Engineer: The target is an HNH endonuclease family protein from Gammaproteobacteria.

Target sequence: MEHIFPQTPDDPYWCERFGHLNEQERRYLTHSLGNLLPLSRSKNSALQNDSFPQKVNNGTGVGYYNGSVSENEVAQNTDWTPNKILERGLELLRFMEHRWNIPLGDSEFKIRLLHADKFELKSN

Starting binder: MSKKEKFEKEAEEAVDELIEEELEDEELSEIFDDKEERVGYLVLLSLMEIKYIAEESGYDLDDPEDFEDFYEVIKEQGKRVVKVAKERLNQ

Predicted complex (target, then binder):
């Protein structure tokens, strides 16, 4: 399972976008469903902790832009931010509940699953 | 082995590996206060993984026949994940 915002976010790209959060907040987002993406083992190893633009296309034909349906959907984003993680998490829950008829409980349970109650959703 | 049998086996093996990795992750125990939240999280993660495997195995999830086979695996593995996760979290 790929962490789009990586567990070791050393690149300045990640610091610029997530550096205003404390460590616990970053941990919530790293493990949030909206930040997780199934990948092949080889692609996951190749992308490592790279910036989001490099994870989309690293310049050698490796990235989310030429992968699975979920990878291609993520690749449509030009940027990866705390708000994008929370937005994707909500979209995933709605999709699974609606399309696959998965019972996910009430809105409060879904918000807690994503840790959305720990953050303010902002238009970024 | 049939296409469906291969998919079922790959899905089960991948879900087992995913559950093991996630339950052994100490950071996950810090971010979930509630067992039901952790179980729900593991179920959703497992479903995402099964979807990926189905697509990589050549299933077209817009085709009704392929979706029926996929949905059968989702229901089976979903129940199994709930059971295994609850047992592991009670240890």
């Amino acid at each position: 399972m790929e962490h789009i915002f990586p567990q070791t976010p050393d690149d300045p790209y990640w610091c610029e976008r997530f550096g205003h959060l404390n460590e616990q907040e970053r941990r919530y987002l790293t493990h949030s469903l909206g930040n997780l993406l199934p990948l092949s083992r080889s692609k996951n190893s190749a992308l490592q902790n790279d910036s989001f633009p490099q994870k989309v296309n690293n310049g050698t034909g490796v990235g989310y832009y030429n992968g699975s349906v979920s990878e291609n959907e993520v690749a449509q984003n030009t940027d990866w931010t705390p708000n994008k993680i929370l937005e994707r998490g909500l979209e995933l829950l709605r999709f699974m509940e609606h399309r696959w008829n998965i019972p996910l409980g009430d809105s409060e349970f879904k918000i807690r699953l994503l840790h959305a109650d720990k953050f303010e959703l902002k238009s970024n | 082995m049939s296409k469906k049998e291969k998919f079922e086996k790959e899905a089960e093996e991948a879900v087992d590996e995913l559950i093991e990795e996630e339950l052994e992750d100490e950071e996950l125990s810090e971010i979930f206060d509630d067992k039901e939240e952790r179980v729900g999280y593991l179920v959703l993660l497992s479903l995402m993984e099964i979807k990926y495997i189905a697509e990589e195995s050549g299933y077209d999830l817009d085709d009704p026949e392929d979706f029926e086979d996929f949905y059968e695996v989702i229901k089976e593995q979903g129940k199994r994940v709930v059971k295994v996760a609850k047992e592991r979290l009670n240890q």

Analyst: All structures and binding outcomes here are predictions, untested by experiment.

Engineer: The first variant is E27->D + L47->W. Binder E27 touches target R27 and hydrogen-bonds to target H31, while binder L47 lies against target W100 and I102. What happens?

Analyst: It scores below the starting design. D27 adds a salt bridge to target R27 and W47 keeps the same neighbours, but binder Y71 loses target W100 and binder M48 loses target M96. The bulky tryptophan may displace nearby side chains.

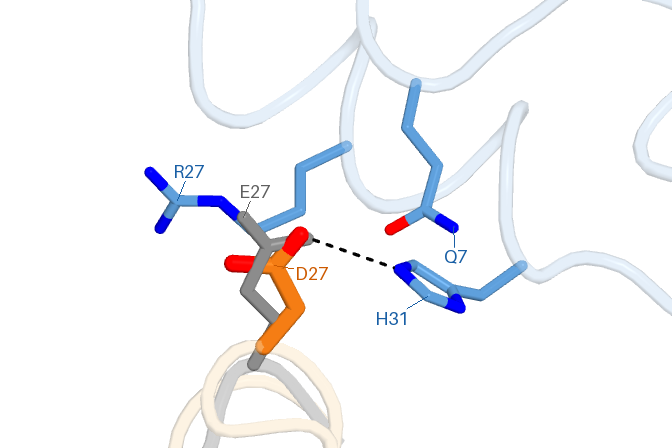
E27->D beside target Q7, R27 and H31, with the old side chain gray, the new one orange and target residues blue. These views use one predicted model apiece and draw its polar contacts as dashes; the text counts only contacts that most of the models share.

Engineer: What about D34->E + L45->N? Binder D34 sits in a loop without a steady partner, and L45, on helix 3, touches target M1 and L36.

Analyst: Predicted binding is improved, making this the current lead. E34 still has no steady partner, and N45 keeps only target M1. These contacts don't explain the gain.

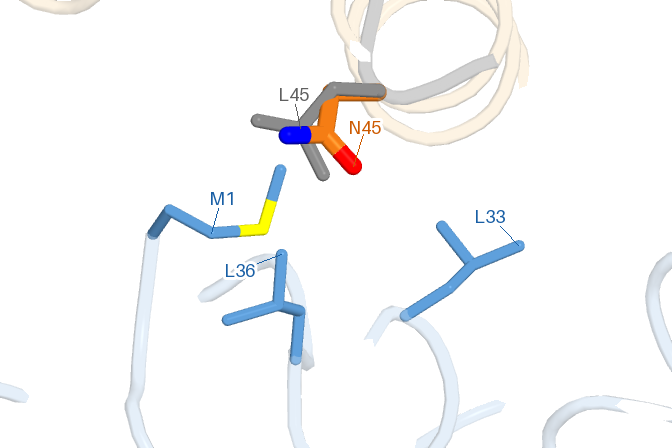
L45->N with target M1, L33 and L36.

Engineer: With both carried forward, how does F67->L + F70->Y fare? These helix 4 rings meet target W100, and F67 also reaches target R99.

Analyst: The calculation strongly disfavors it. L67 leaves target W100 and only grazes R99, while binder Y70 stays against the tryptophan. Binder Y71 shifts its hydrogen bond from the backbone of target W100 to that of R99. Leucine may be too small to replace the ring.

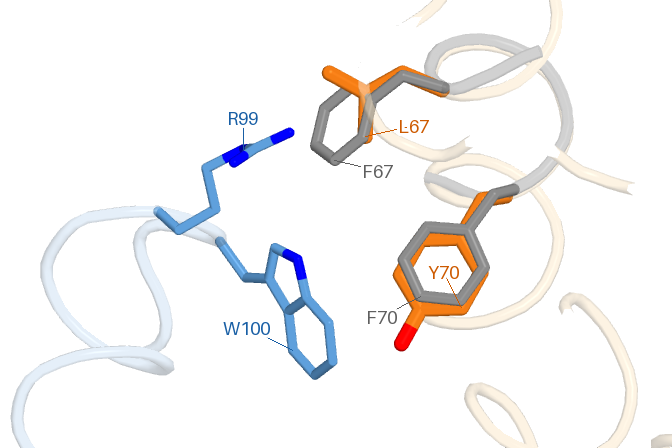
F67->L + F70->Y with target R99 and W100.

Engineer: And L44->W alone? That helix 3 leucine nestles among target L33, M96, L104 and L113.

Analyst: It scores far below the current lead, and the binder cannot be placed reliably. Tryptophan probably overfills this hydrophobic pocket.

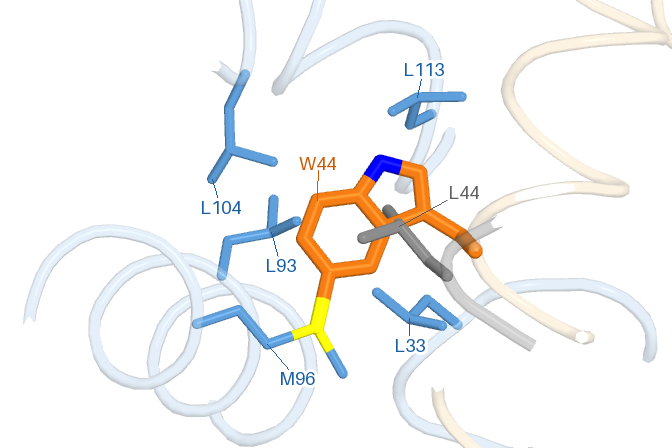
L44->W with target L33, L93, M96, L104 and L113.

Engineer: Consider L47->M + E55->L. On helix 3, L47 contacts target W100 and I102, and E55 rests against target V69.

Analyst: Predicted binding is greatly reduced. L55 keeps target V69, but M47 loses target W100. Binder L44 and M48 both lose target M96, and binder K51 loses its hydrogen bond to target S70. Flexible methionine may brace this patch less well than branched leucine.

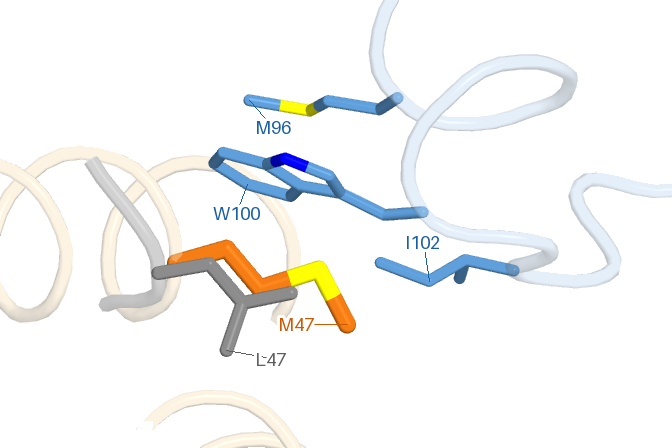
L47->M with target M96, W100 and I102.

Engineer: What does E36->D + E49->G do? Both are on helix 3, with E36 brushing target F109 and E49 brushing target M1 and P38.

Analyst: This variant is heavily disfavored by the calculation. D36 still grazes target F109, G49 grazes only target P38, and binder F32 loses target L113. Such small contact changes explain little, but glycine and aspartate are poor helix formers and may destabilize helix 3.

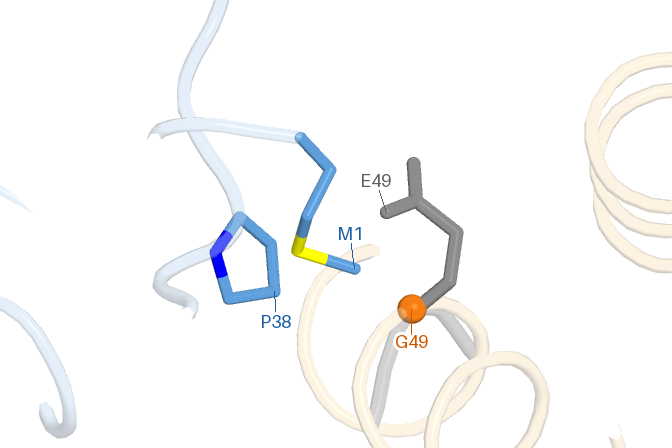
E49->G with target M1 and P38.

Engineer: How about M48->D + E55->P? Binder M48 sits among target L36, P38, L92 and M96, and binder E55 meets target V69.

Analyst: It falls far below the current lead, with no trustworthy model of the complex. Burying a charge among hydrophobic groups and putting proline in a helix are both plausible causes.

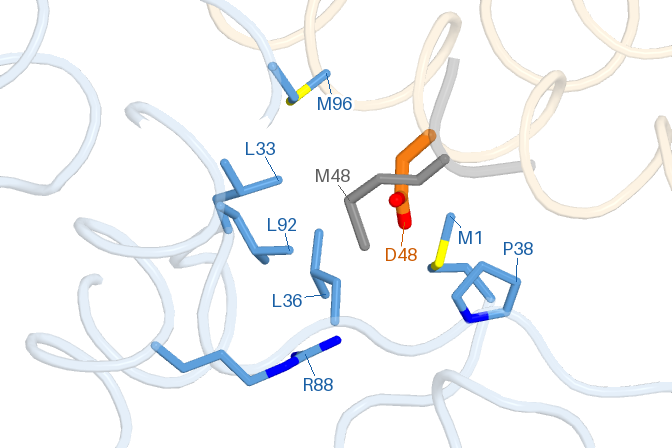
M48->D with target M1, L33, L36, P38, R88, L92 and M96.

Engineer: Take E27->L + F32->A. E27, on helix 2, engages target R27 and H31, and the binder's loop residue F32 leans on target L113 and H115.

Analyst: Predicted binding is sharply reduced, and the binding arrangement is uncertain. Leucine cannot make glutamate's hydrogen bond and alanine lacks the ring, so either loss could matter.

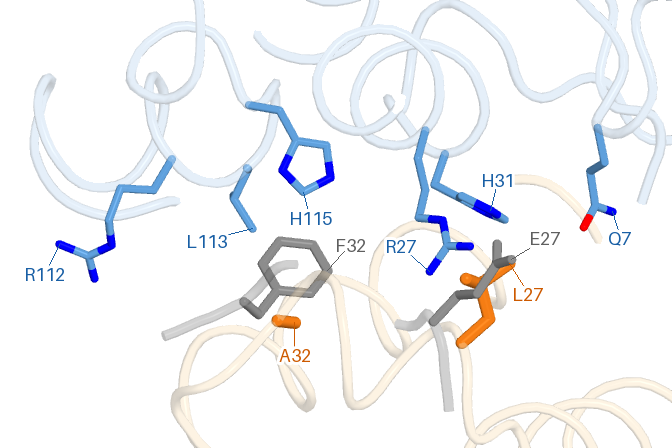
E27->L + F32->A with target Q7, R27, H31, R112, L113 and H115.

Engineer: And E30->F + F32->L? E30, on helix 2, forms a salt bridge with target R27, while binder F32 covers target L113 and H115.

Analyst: The pair scores far below the current lead. F30 only skims target Q24 and R27, L32 retains just a faint contact with target H115, and binder Y41 loses target L36. The missing salt bridge and the looser loop packing may both contribute.

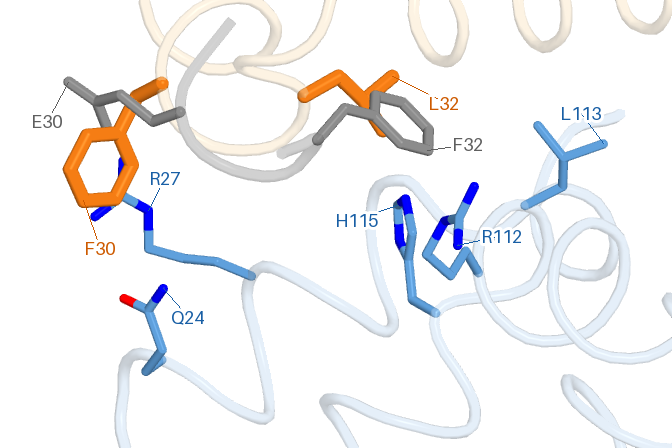
E30->F + F32->L with target Q24, R27, R112, L113 and H115.

Engineer: What of F32->Y + K51->I? Binder F32 meets target L113 and H115. K51, on helix 3, hydrogen-bonds to target S70 and lies along target W100.

Analyst: It is strongly disfavored by the calculation. Y32 keeps its neighbours and adds a hydrogen bond to the backbone of target L113. I51 retains target W100 but not S70, binder L44 loses target M96, and binder I74 loses target W100. Disturbed packing may outweigh the new bond.

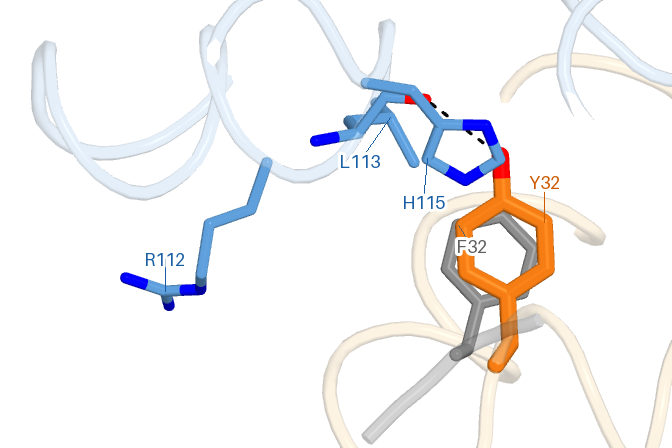
F32->Y with target R112, L113 and H115.

Engineer: How does L28->S + K51->Y compare? L28, on helix 2, touches target H31, and binder K51 contacts target S70 and W100.

Analyst: Predicted binding is much reduced. S28 hardly reaches target H31, and Y51 keeps only target W100. Binder D62 gains a salt bridge to target R99, but binder F32, L44 and L47 lose target L113, M96 and W100, respectively. Those hydrophobic losses probably dominate.

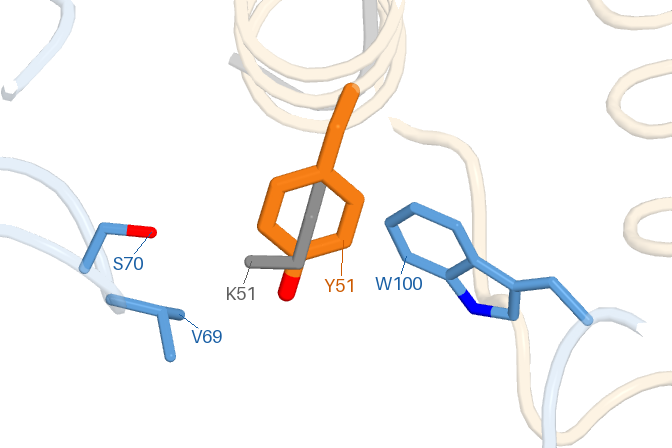
K51->Y with target V69, S70 and W100.

Engineer: What about Y41->E alone? This helix 3 tyrosine lies against target H31 and L36 and hydrogen-bonds to the histidine's backbone.

Analyst: It scores below the current lead. E41 gives up those contacts for a glancing one with target L113, while binder F32 loses that leucine and binder L44 loses target M96. Glutamate seems too short and too charged for the ring's place.

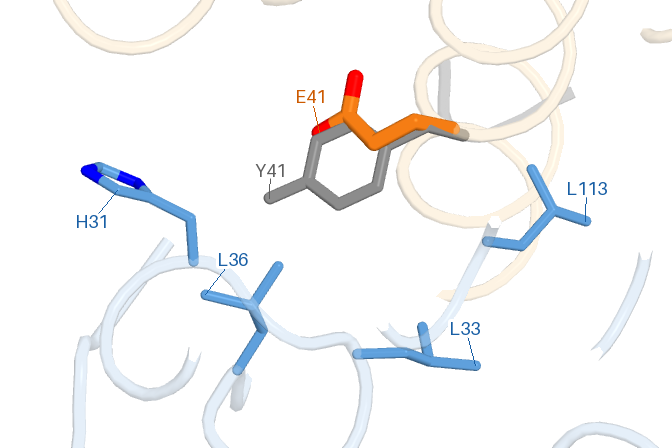
Y41->E with target H31, L33, L36 and L113.

Engineer: And K51->S + Y71->F? Both binder residues touch target W100. K51 hydrogen-bonds to target S70, and Y71, on helix 4, to the tryptophan's backbone.

Analyst: Predicted binding is essentially unchanged, so the current lead stays. Both hydrogen bonds vanish, yet both new residues keep target W100, and F71 adds target N101. Binder E55 gains target S68 and a hydrogen bond to the backbone of target V69, while binder F32 loses target L113. The lost interactions appear dispensable or compensated.

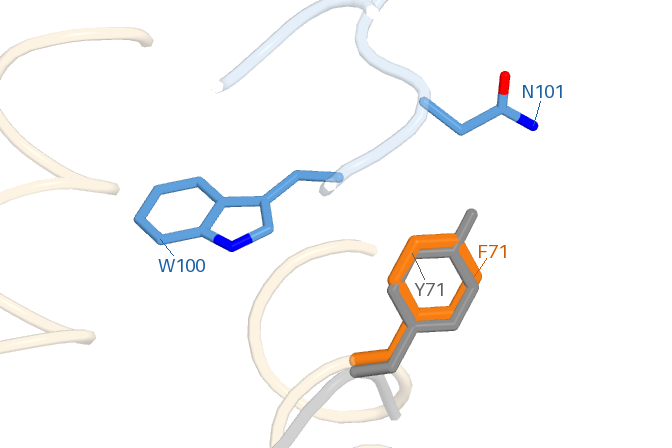
Y71->F with target W100 and N101.

Engineer: What happens with E36->D + L47->E? Binder E36 brushes target F109, and binder L47 sits against target W100 and I102.

Analyst: The calculation disfavors it by a wide margin. D36 keeps its light contact, E47 loses target I102, and binder F32 loses target L113. A carboxylate probably suits this hydrophobic patch poorly, although both variants containing D36 fare badly, so it may share the blame.

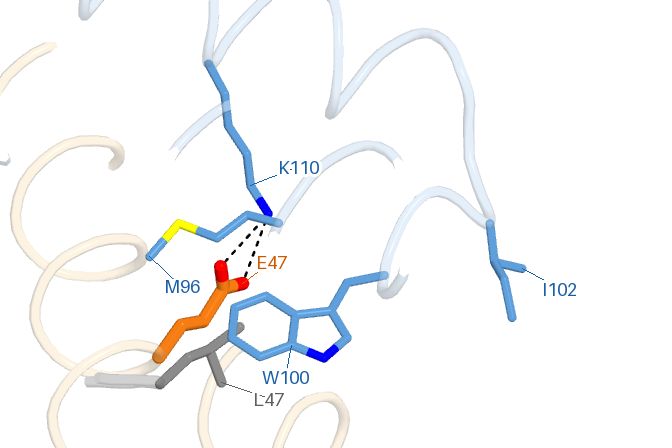
L47->E with target M96, W100, I102 and K110.

Engineer: Consider K51->R + F70->I. Both binder residues flank target W100, and K51 also bonds to target S70.

Analyst: Predicted binding is reduced. R51 trades those partners for a salt bridge with target E73, while I70 keeps target W100. Binder F32 and L44 lose target L113 and L104, respectively. The new charge pair may not repay the lost packing.

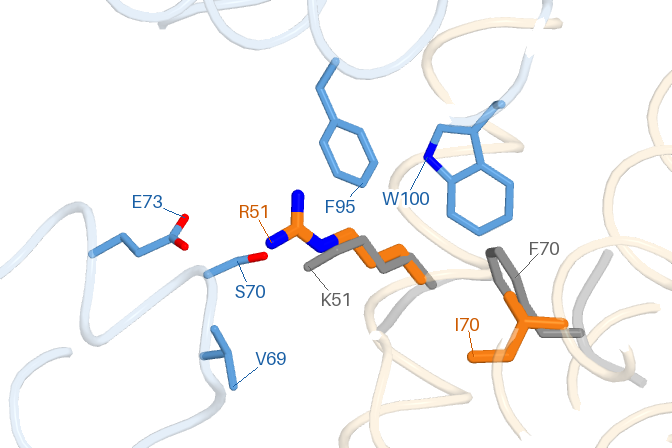
K51->R + F70->I with target V69, S70, E73, F95 and W100.

Engineer: How about L44->A + I74->L? Binder L44 contacts target L33, M96, L104 and L113, and I74, on helix 4, touches target W100.

Analyst: This variant is favored by the calculation and becomes the current lead. A44 keeps target L33 and M96, L74 reaches target I102 as well as W100, and binder L47 gains target M96. Binder E27 and M48 lose target R27 and P38, respectively. Alanine may let helix 3 settle closer while leucine extends the hydrophobic contact, but neither can be credited alone.

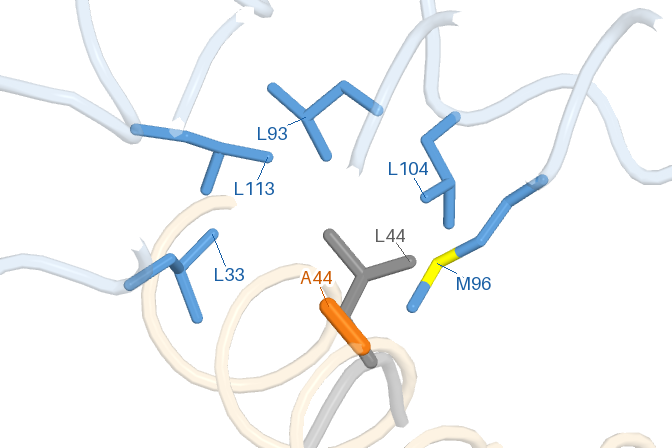
L44->A with target L33, L93, M96, L104 and L113.

Engineer: On that background, what does E37->L do? This helix 3 glutamate forms a salt bridge with target R112.

Analyst: It scores above the current lead and is kept. L37 lies against target F109, R112 and L113, and binder E34 takes over the salt bridge. Binder E27 regains target R27 with a salt bridge too, though binder I31 loses its packing against target H115. Leucine likely suits this largely hydrophobic patch, with the nearby loop satisfying the arginine's charge.

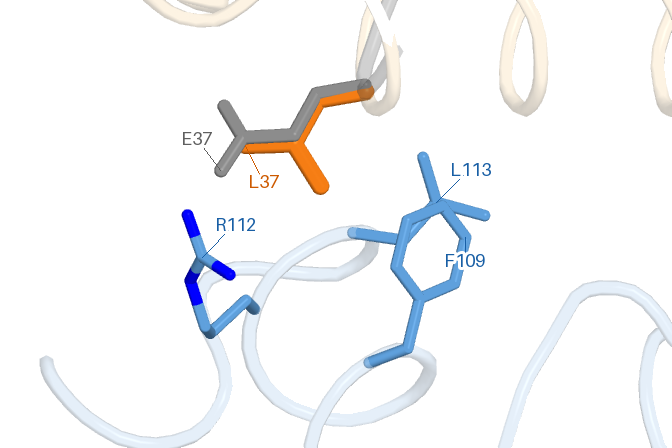
E37->L with target F109, R112 and L113.

Engineer: Which design is best overall?

Analyst: The one carrying D34->E + E37->L + L44->A + L45->N + I74->L. It scores far above the start, and its interface is predicted with confidence.

Final binder: MSKKEKFEKEAEEAVDELIEEELEDEELSEIFDEKELRVGYLVANSLMEIKYIAEESGYDLDDPEDFEDFYEVLKEQGKRVVKVAKERLNQ

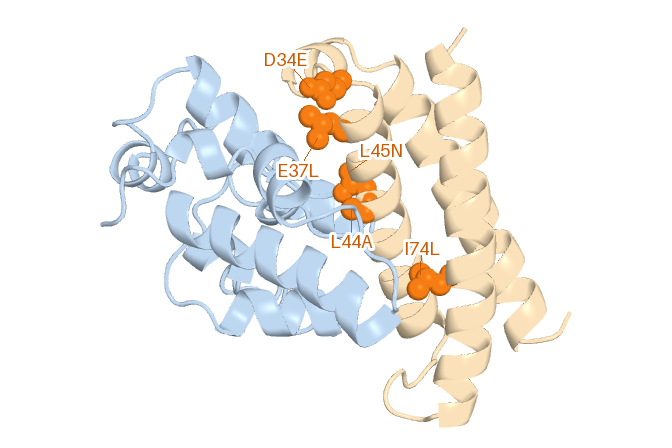
The final complex, with the target pale blue, the binder pale orange and side chains that differ from the start as orange spheres.

Engineer: So what does this target want from a binder?

Analyst: The predictions favor a mostly hydrophobic face on helix 3. That means leucine at 37 against target F109 and L113, tyrosine at 41 against target H31, alanine or leucine at 44, leucine at 47 and methionine at 48. They also favor surrounding target W100 with binder L47, F67, F70, L74 and an aromatic residue at 71. Binder Y52, never varied, contacts the target loop from P38 to S40.

Around that core, the favored design pairs acidic binder E27 and E30 with target R27, and binder E34 with target R112. It also keeps phenylalanine at 32 against target L113 and H115.

The calculation disfavors tryptophan at 44 and glutamate at 41. With less certainty, because the substitutions come in pairs, it also argues against acids at 47 or 48, replacing binder F32, and putting glycine or proline in helix 3.